# Mutating a helical minibinder against a frog fucolectin domain

The target was a fucolectin tachylectin-4 pentraxin-1 domain-containing protein from Anura: MKLLLLVVLVWTASDEASADRNLALEGRATMSSIWMDPHIHQSFLGDAINGIDGNTDSVYFHGSCFHTGLDSPAWYRVDLLRTSRISSITITNRGDYGSRTNGAEIRIGDSLAKNGNNNPRCAVVTSIADGETRTYQCNNMVGRYVNIVLTGKTEFLHLCEVQIFGENLPRPFSCTV

The starting design was a 72-residue minibinder: MTDEERNAYMEAALEELIRQAEAAGPGAAEHLARLRELRERARGKYSIEDMEEIHKELEELAVALYRLRQQQ

Backbone model:
Amino acid sequence: MKLLLLVVLVWTASDEASADRNLALEGRATMSSIWMDPHIHQSFLGDAINGIDGNTDSVYFHGSCFHTGLDSPAWYRVDLLRTSRISSITITNRGDYGSRTNGAEIRIGDSLAKNGNNNPRCAVVTSIADGETRTYQCNNMVGRYVNIVLTGKTEFLHLCEVQIFGENLPRPFSCTV
Amino acid sequence: MTDEERNAYMEAALEELIRQAEAAGPGAAEHLARLRELRERARGKYSIEDMEEIHKELEELAVALYRLRQQQ
Repeated sequence: MKLLLLVVLVWTASDEASADRNLALEGRATMSSIWMDPHIHQSFLGDAINGIDGNTDSVYFHGSCFHTGLDSPAWYRVDLLRTSRISSITITNRGDYGSRTNGAEIRIGDSLAKNGNNNPRCAVVTSIADGETRTYQCNNMVGRYVNIVLTGKTEFLHLCEVQIFGENLPRPFSCTV
Repeated sequence: MTDEERNAYMEAALEELIRQAEAAGPGAAEHLARLRELRERARGKYSIEDMEEIHKELEELAVALYRLRQQQ
């Protein structure tokens, strides 16, 4: 009885300290296009998965970054697979040509209208240096999709990591089950 | 990523941009010449610094060719 109560108390204390986790690691990534189709030569340099694989190496040629083609707009989307509360988003910029990211919008929501680019805006990446890791507060916005989009220009979009901190929300009760 | 996979990606990027420059006609002659020089350099042995420099030039040439297409 004393041992069981001790285990319960320790367990509940640990649960009180639960912190937001990087939801992107379990997500799926899509982007507007890929710079140089890797399927022709089975290369994955610049592939969308490189932005959510946990590797923050900012040297593009090491294979640690995603890279779109020249798109209007260029965009990257992380599907969290579940509606989630998102406290913050951290991005690691490419170690060169990082000014291409300037003006990108971070958008969070549940809609795929315009590829998810019409969802509410969390932040604007006004300026970010080469290889810089920067965190944006999203104020517990709720969504399944996190998009990074370069509106108003034709450009490459490349980031070496996108981290999405928050928690999955409970699934809604189903009336048909 | 292996060195062989990286070299294959570089060759694919060069060949695609060369095709685009050839299709763009005489306005892209300078760009095409530079791409052919980079292709010869990429066929040789090159350092990591060389790969980074070639990569930067390919992206700049891709932007330049895109802009030429938009002017038509």

The site on the target consisted mostly of loops. Binder helix 1 lay near the target's Trp35 and Met36, while binder helix 3 ran from the target's Tyr60 and Phe61, past a polar patch containing His67, Arg94, Asp96 and Arg100, to Leu70 and Phe156. All the complexes here were modeled, and the outcomes drawn from them are predictions rather than measurements. Each mutant was compared with the baseline, meaning the best design up to that point.

## 1. Alanine 62 to valine

Changing alanine 62 to valine in helix 3 was predicted to be tolerated, with no gain, so the baseline stayed. Ala62 had rested against the target's Trp35. The mutant could not be placed reliably, leaving the fit of the larger side chain uncertain.

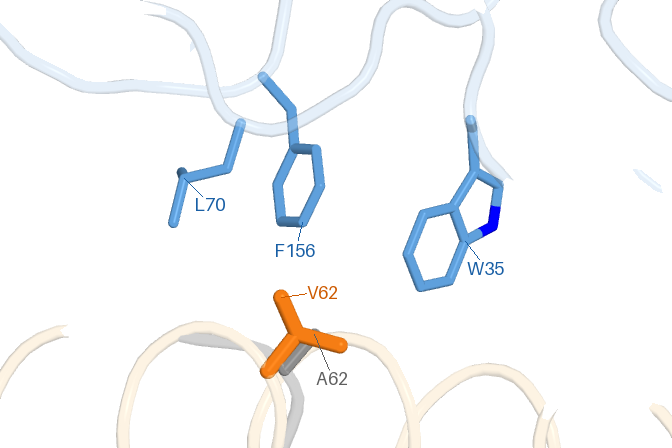
Alanine 62 (gray) to valine (orange), with target residues Trp35, Leu70 and Phe156 in blue. Dashes in these pictures mark polar contacts in a single prediction; the text goes by what most predictions agree on, which may be fewer bonds.

## 2. Alanine 12 to isoleucine and glutamate 59 to leucine

Together, alanine 12 to isoleucine and glutamate 59 to leucine were predicted to diminish binding and were dropped. Ala12, in helix 1, had no consistent partner, but Glu59, in helix 3, had hydrogen-bonded to the target's His67 and formed salt bridges with its Arg94 and Arg100. Losing that network was the likelier cause, though the mutations were not separated and no dependable complex emerged.

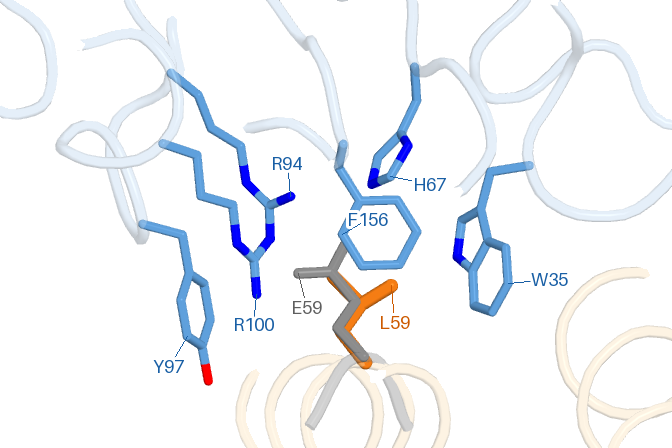
Glutamate 59 to leucine, overlaid on the baseline pose, with target His67, Arg94 and Arg100.

## 3. Alanine 12 to leucine

The alanine 12 to leucine mutant was expected to bind about as well as the baseline and was not kept. Leucine reached the target's Ile40, while binder Glu60 stopped packing against target Tyr97. An extra hydrophobic contact thus brought no net benefit.

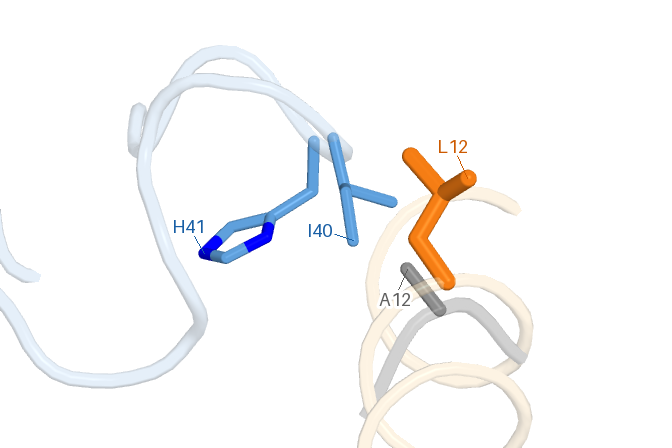
Alanine 12 to leucine beside the target's Ile40 and His41.

## 4. Tyrosine 9 to phenylalanine and valine 63 to isoleucine

Combining tyrosine 9 to phenylalanine with valine 63 to isoleucine was predicted to boost binding, and this mutant became the baseline. In helix 1, position 9 gave up a hydrogen bond to the backbone of target Trp35, but kept target Met36 and added Leu45. In helix 3, Ile63 touched the target's Leu70 as well as Phe156, and binder Glu59 also settled against Phe156. Broader nonpolar packing may have outweighed the lost bond, although neither mutation can be credited alone.

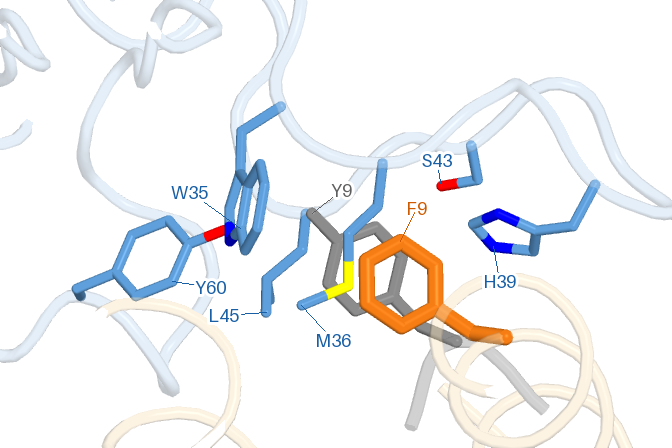
Tyrosine 9 to phenylalanine among target Trp35, Met36 and Leu45.

## 5. Glutamate 59 to isoleucine

Mutating glutamate 59 to isoleucine was predicted to be severely damaging and was rejected. The glutamate had lain against the target's Trp35 and Phe156 while its carboxylate engaged His67, Arg94 and Arg100. The mutant had no trustworthy binding pose. A hydrocarbon cannot pair with arginines, so this result and the earlier leucine both suggested that the pocket favored an acid.

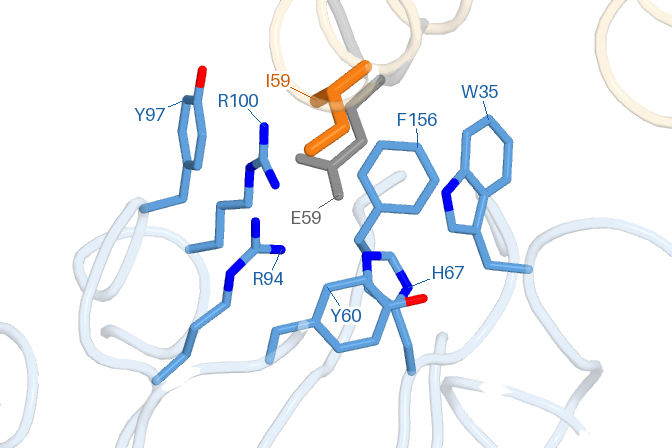
Glutamate 59 to isoleucine, superimposed on the baseline pose, with target Trp35, His67, Arg94 and Arg100.

## 6. Glutamate 52 to lysine

The charge reversal of glutamate 52 to lysine was expected to give a much weaker binder, so glutamate stayed. This helix 3 residue had leaned on the target's Phe61, and the mutant's placement was uncertain. That packing contact alone did not explain so large a loss.

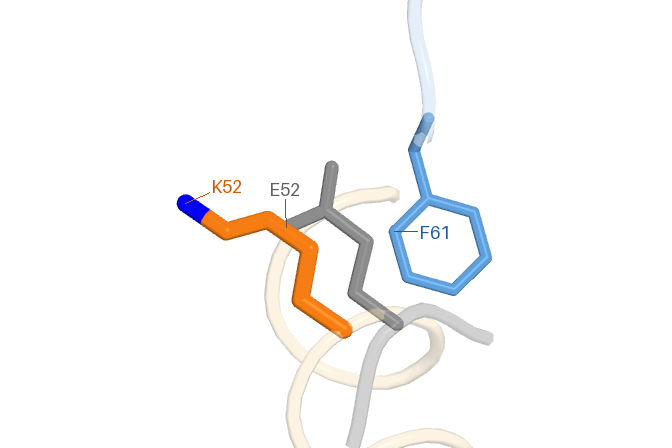
Glutamate 52 to lysine next to target Phe61.

## 7. Lysine 56 to tyrosine

Switching lysine 56 to tyrosine in helix 3 was predicted to diminish binding and was not adopted. Tyrosine preserved the contact with target Tyr97 but lost the salt bridge to target Asp96, and binder Glu60 lost its hydrogen bond to Tyr97. The bulky ring may have disturbed its neighbors, so the missing charge need not have been the cause.

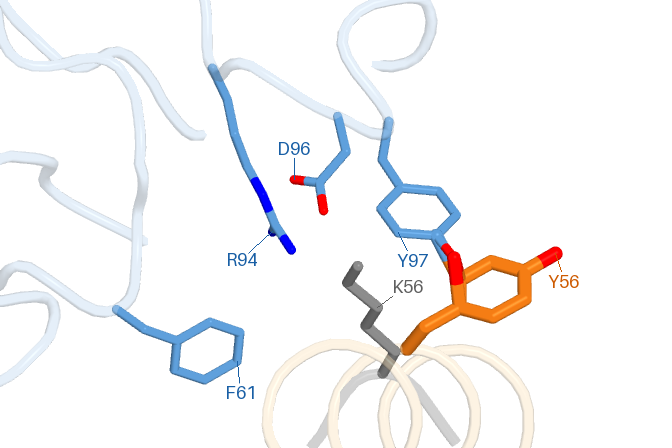
Lysine 56 to tyrosine near the target's Asp96 and Tyr97.

## 8. Phenylalanine 9 to isoleucine and alanine 62 to leucine

Pairing phenylalanine 9 to isoleucine with alanine 62 to leucine was predicted to be highly damaging, and both were discarded. Phe9 had covered the target's Met36 and Leu45, and Ala62 had met its Trp35. Removing the ring or crowding the tryptophan could each have hurt, but without a reliable model or separate mutants the cause remained open.

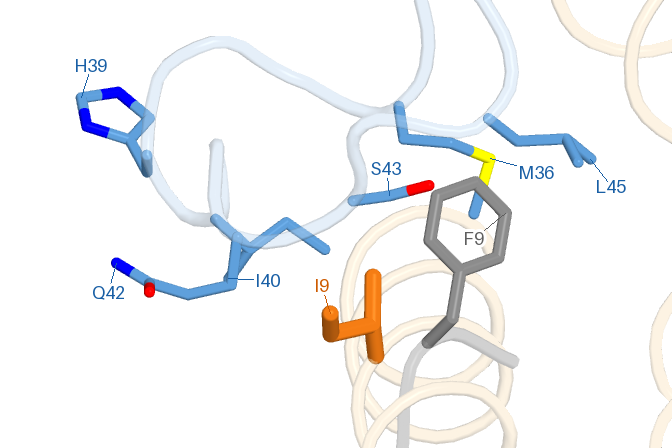
Phenylalanine 9 to isoleucine with target Met36, Ser43 and Leu45.

## 9. Isoleucine 63 to lysine

Changing isoleucine 63 to lysine was predicted to boost binding greatly and set a new baseline. Lysine kept the packing against the target's Leu70 and Phe156 and added a salt bridge to its Glu155, despite lying near the positive Arg100. A long aliphatic stem with a charged tip plausibly suited this hydrophobic patch with an acidic rim.

Elsewhere, binder Glu5 gained contact with target Ser43, and binder Phe9 with target His41 and Tyr60. Hydrogen bonds from binder Glu60 to target Tyr97 and from binder Tyr66 to target Thr154 disappeared.

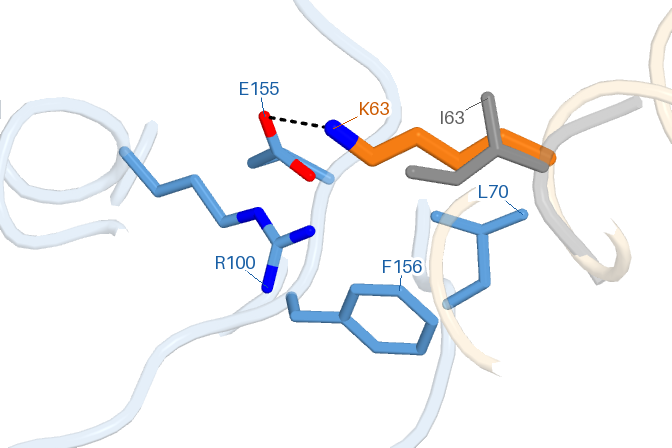
Isoleucine 63 to lysine amid target Leu70, Arg100, Glu155 and Phe156.

## 10. Isoleucine 48 to leucine

The isoleucine 48 to leucine mutant was expected to be a far weaker binder and was set aside. This helix 3 side chain moved from the target's His62 to its Phe61, and the contacts just gained by binder Glu5 and Phe9 vanished. Because the two amino acids are isomers, shape probably mattered, perhaps by setting how helix 1 sat.

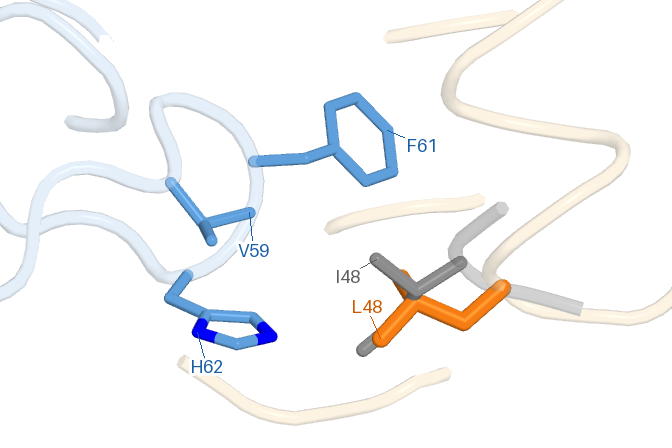
Isoleucine 48 to leucine beside target Val59, Phe61 and His62.

## 11. Tyrosine 66 to histidine

Mutating tyrosine 66 to histidine in helix 3 was predicted to diminish binding sharply, so tyrosine remained. Either ring touched the target's Leu70 and Thr154, and local contacts did not explain the drop. Farther off, binder Glu5, Phe9 and Ile48 lost target Ser43, Tyr60 and His62, respectively, hinting at a shift of the whole binder.

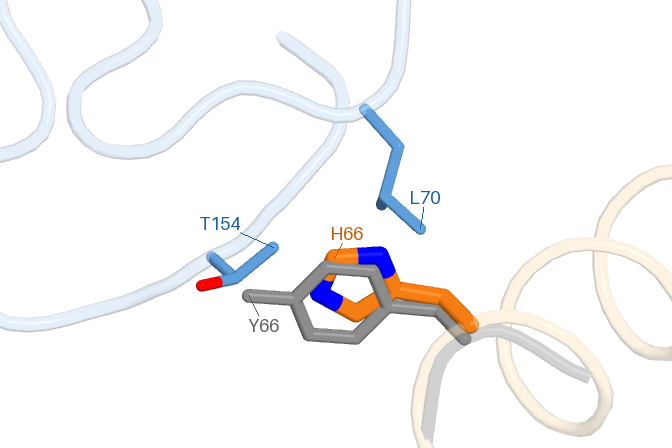
Tyrosine 66 to histidine with the target's Leu70 and Thr154.

## 12. Isoleucine 48 to valine

Shortening isoleucine 48 to valine was predicted to be very damaging and was not carried forward. Valine lost the target's His62 and only grazed its Phe61. Binder Arg6 also lost its hydrogen bond to the Phe61 backbone, while binder Phe9 and Glu16 parted from target Tyr60 and Met36, respectively. Isoleucine's branching was apparently insufficient without its reach.

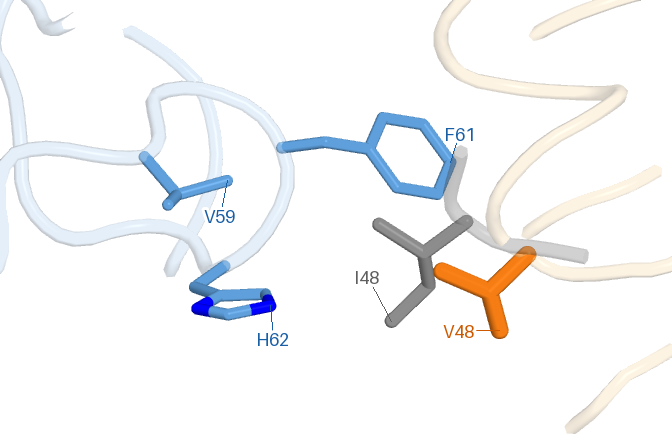
Isoleucine 48 to valine near target Phe61 and His62.

## 13. Alanine 12 to valine

With alanine 12 changed to valine, the mutant was expected to be a much weaker binder, and the baseline held. Both side chains contacted target Ile40. Binder Tyr66 regained its hydrogen bond to target Thr154, but binder Glu5, Arg6 and Phe9 all lost interactions. Since leucine had been tolerated in the starting design, size alone seemed an unlikely cause. Valine's branching close to the backbone may have suited the helix poorly.

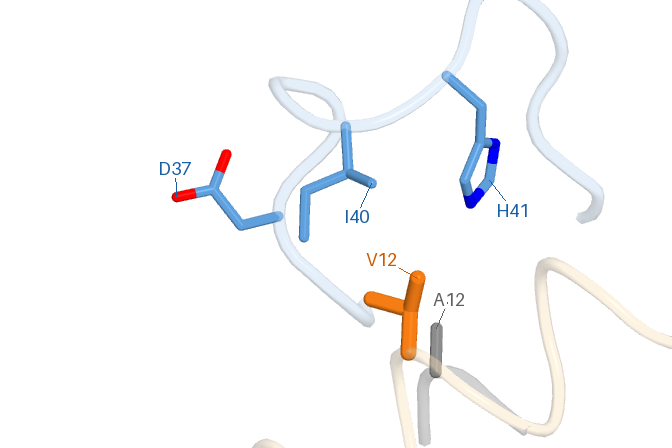
Alanine 12 to valine alongside target Asp37, Ile40 and His41.

## 14. Arginine 6 to tryptophan and lysine 63 to glutamine

Introducing arginine 6 to tryptophan with lysine 63 to glutamine was predicted to diminish binding greatly, and neither was kept. In helix 1, Trp6 lay against the target's Leu45 and Phe61 but lacked arginine's bond to the Phe61 backbone. Gln63 retained its packing but exchanged the salt bridge to target Glu155 for a hydrogen bond.

Binder Glu5 and Phe9 also lost contacts, although binder Glu60 and Tyr66 recovered hydrogen bonds. Either mutation could have been responsible.

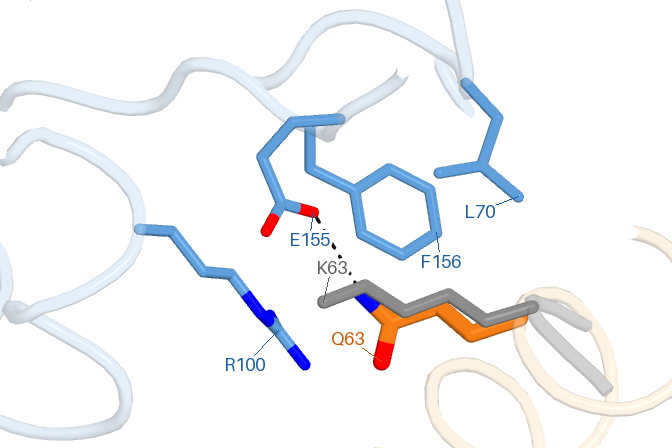
Lysine 63 to glutamine with target Leu70, Glu155 and Phe156.

## 15. Isoleucine 48 to threonine

Changing isoleucine 48 to threonine was predicted to be severely damaging, leaving the baseline unchanged. The small polar side chain lost the target's His62 and found no lasting replacement. Binder Phe9 traded target His41 for Ser43, and binder Glu5 and Arg6 lost interactions. As with leucine and valine, the effect seemed to spread to helix 1.

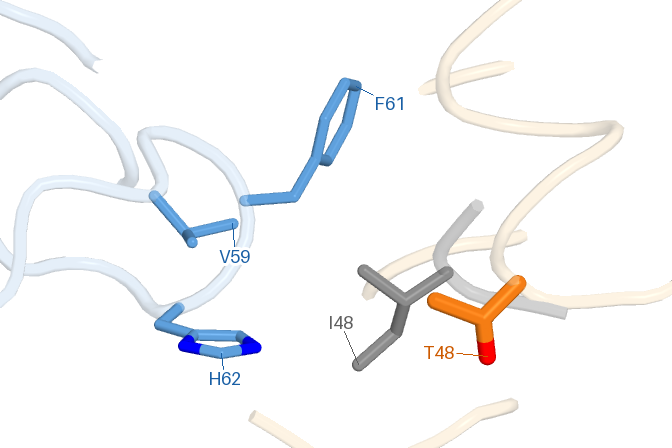
Isoleucine 48 to threonine by the target's Val59, Phe61 and His62.

## 16. Alanine 8 to serine and methionine 10 to valine

The helix 1 mutations alanine 8 to serine and methionine 10 to valine were expected to yield a weaker binder and were dropped. Ser8 lost alanine's contact with target His41, whereas Val10, like methionine, touched target Phe61. Binder Ile48 gained Phe61, but binder Phe9 lost both that ring and target Tyr60, and binder Glu5 left target Ser43. Helix 1 probably sat less snugly, through either mutation or both.

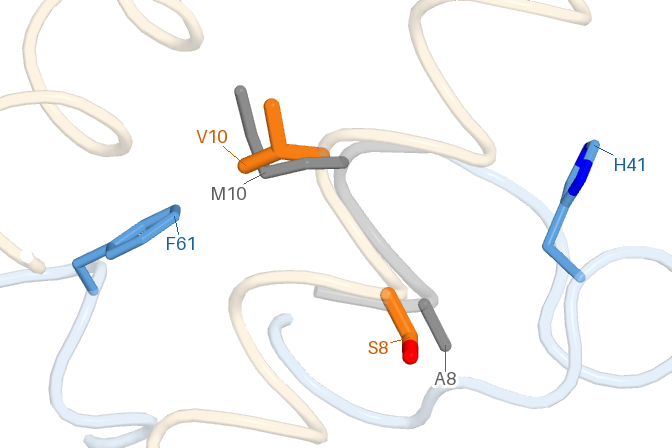
Alanine 8 to serine and methionine 10 to valine, with target His41 and Phe61.

## 17. Glutamate 60 to valine

Mutating glutamate 60 to valine in helix 3 was predicted to diminish binding steeply and was rejected. Glutamate had rested on the target's Tyr97 and formed a salt bridge with its Arg100, while valine merely brushed Tyr97. Binder Phe9 and Ile48 lost contacts too. The acid may have helped offset the repulsion between target Arg100 and binder Lys63.

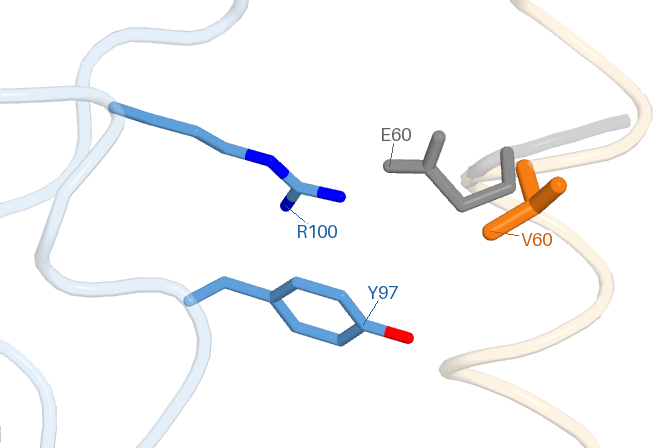
Glutamate 60 to valine next to target Tyr97 and Arg100.

## 18. Lysine 56 to glycine

Changing lysine 56 to glycine was predicted to be advantageous, and the mutant became the baseline. Lysine had contacted the target's Asp96 and Tyr97, with a salt bridge to the former. Glycine only skimmed target Tyr97 and Arg100, and binder Ile48 lost target His62, so the contacts did not explain the gain. Relief of crowding is one possibility that would also fit the tyrosine result.

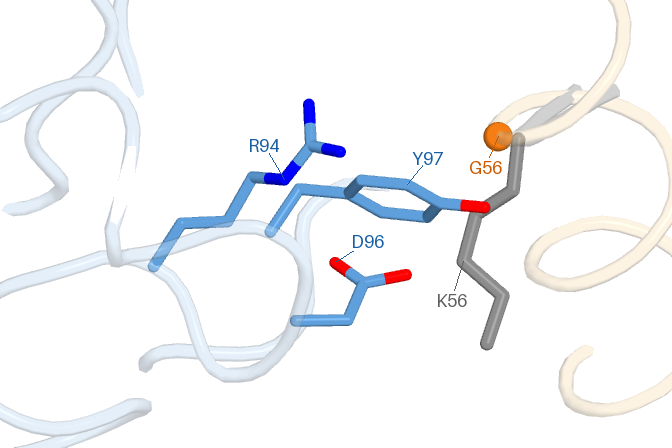
Lysine 56 to glycine near target Arg94, Asp96 and Tyr97.

## What this target wants from a binder

The best design came from mutant 18 and was expected to be a far stronger binder than the start: MTDEERNAFMEAALEELIRQAEAAGPGAAEHLARLRELRERARGKYSIEDMEEIHGELEELAKALYRLRQQQ

It carried Phe9, Gly56 and Lys63, and its interface was modeled with confidence.

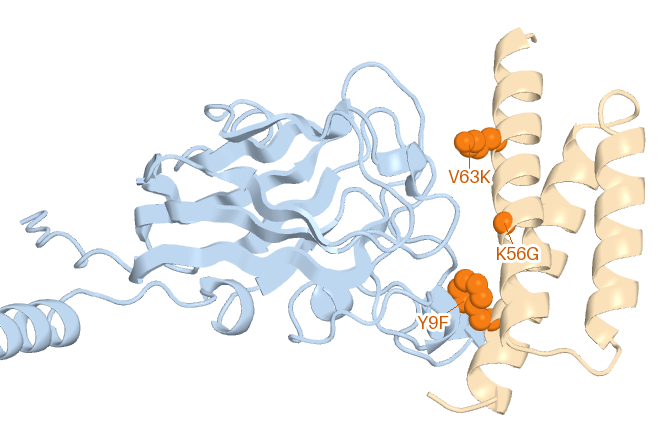
The final complex, with the target pale blue, the binder pale orange and the side chains that differ from the start as orange spheres.

On binder helix 3, the predictions favored matched charges: Glu59 facing the target's His67, Arg94 and Arg100, Glu60 beside its Arg100, and Lys63 crossing its Leu70 and Phe156 to reach Glu155. They also preferred glycine at binder position 56, glutamate over lysine at 52 and tyrosine over histidine at 66. Isoleucine at 48 beat every substitute tried, even though its target contact was absent from the final model.

On binder helix 1, the favored designs had Phe9 nestled among the target's Met36, His41, Leu45, Tyr60 and Phe61, with binder Arg6 bonded to the Phe61 backbone, though both positions changed only in double mutants. Enlarging the binder's Ala12 or Ala62 brought no gain.

The predictions argued against hydrophobic replacements for the acids at 59 and 60, valine at 12 and tyrosine at 56. They also favored keeping helix 1 closely seated, since several seemingly conservative mutations cost contacts there along with predicted binding.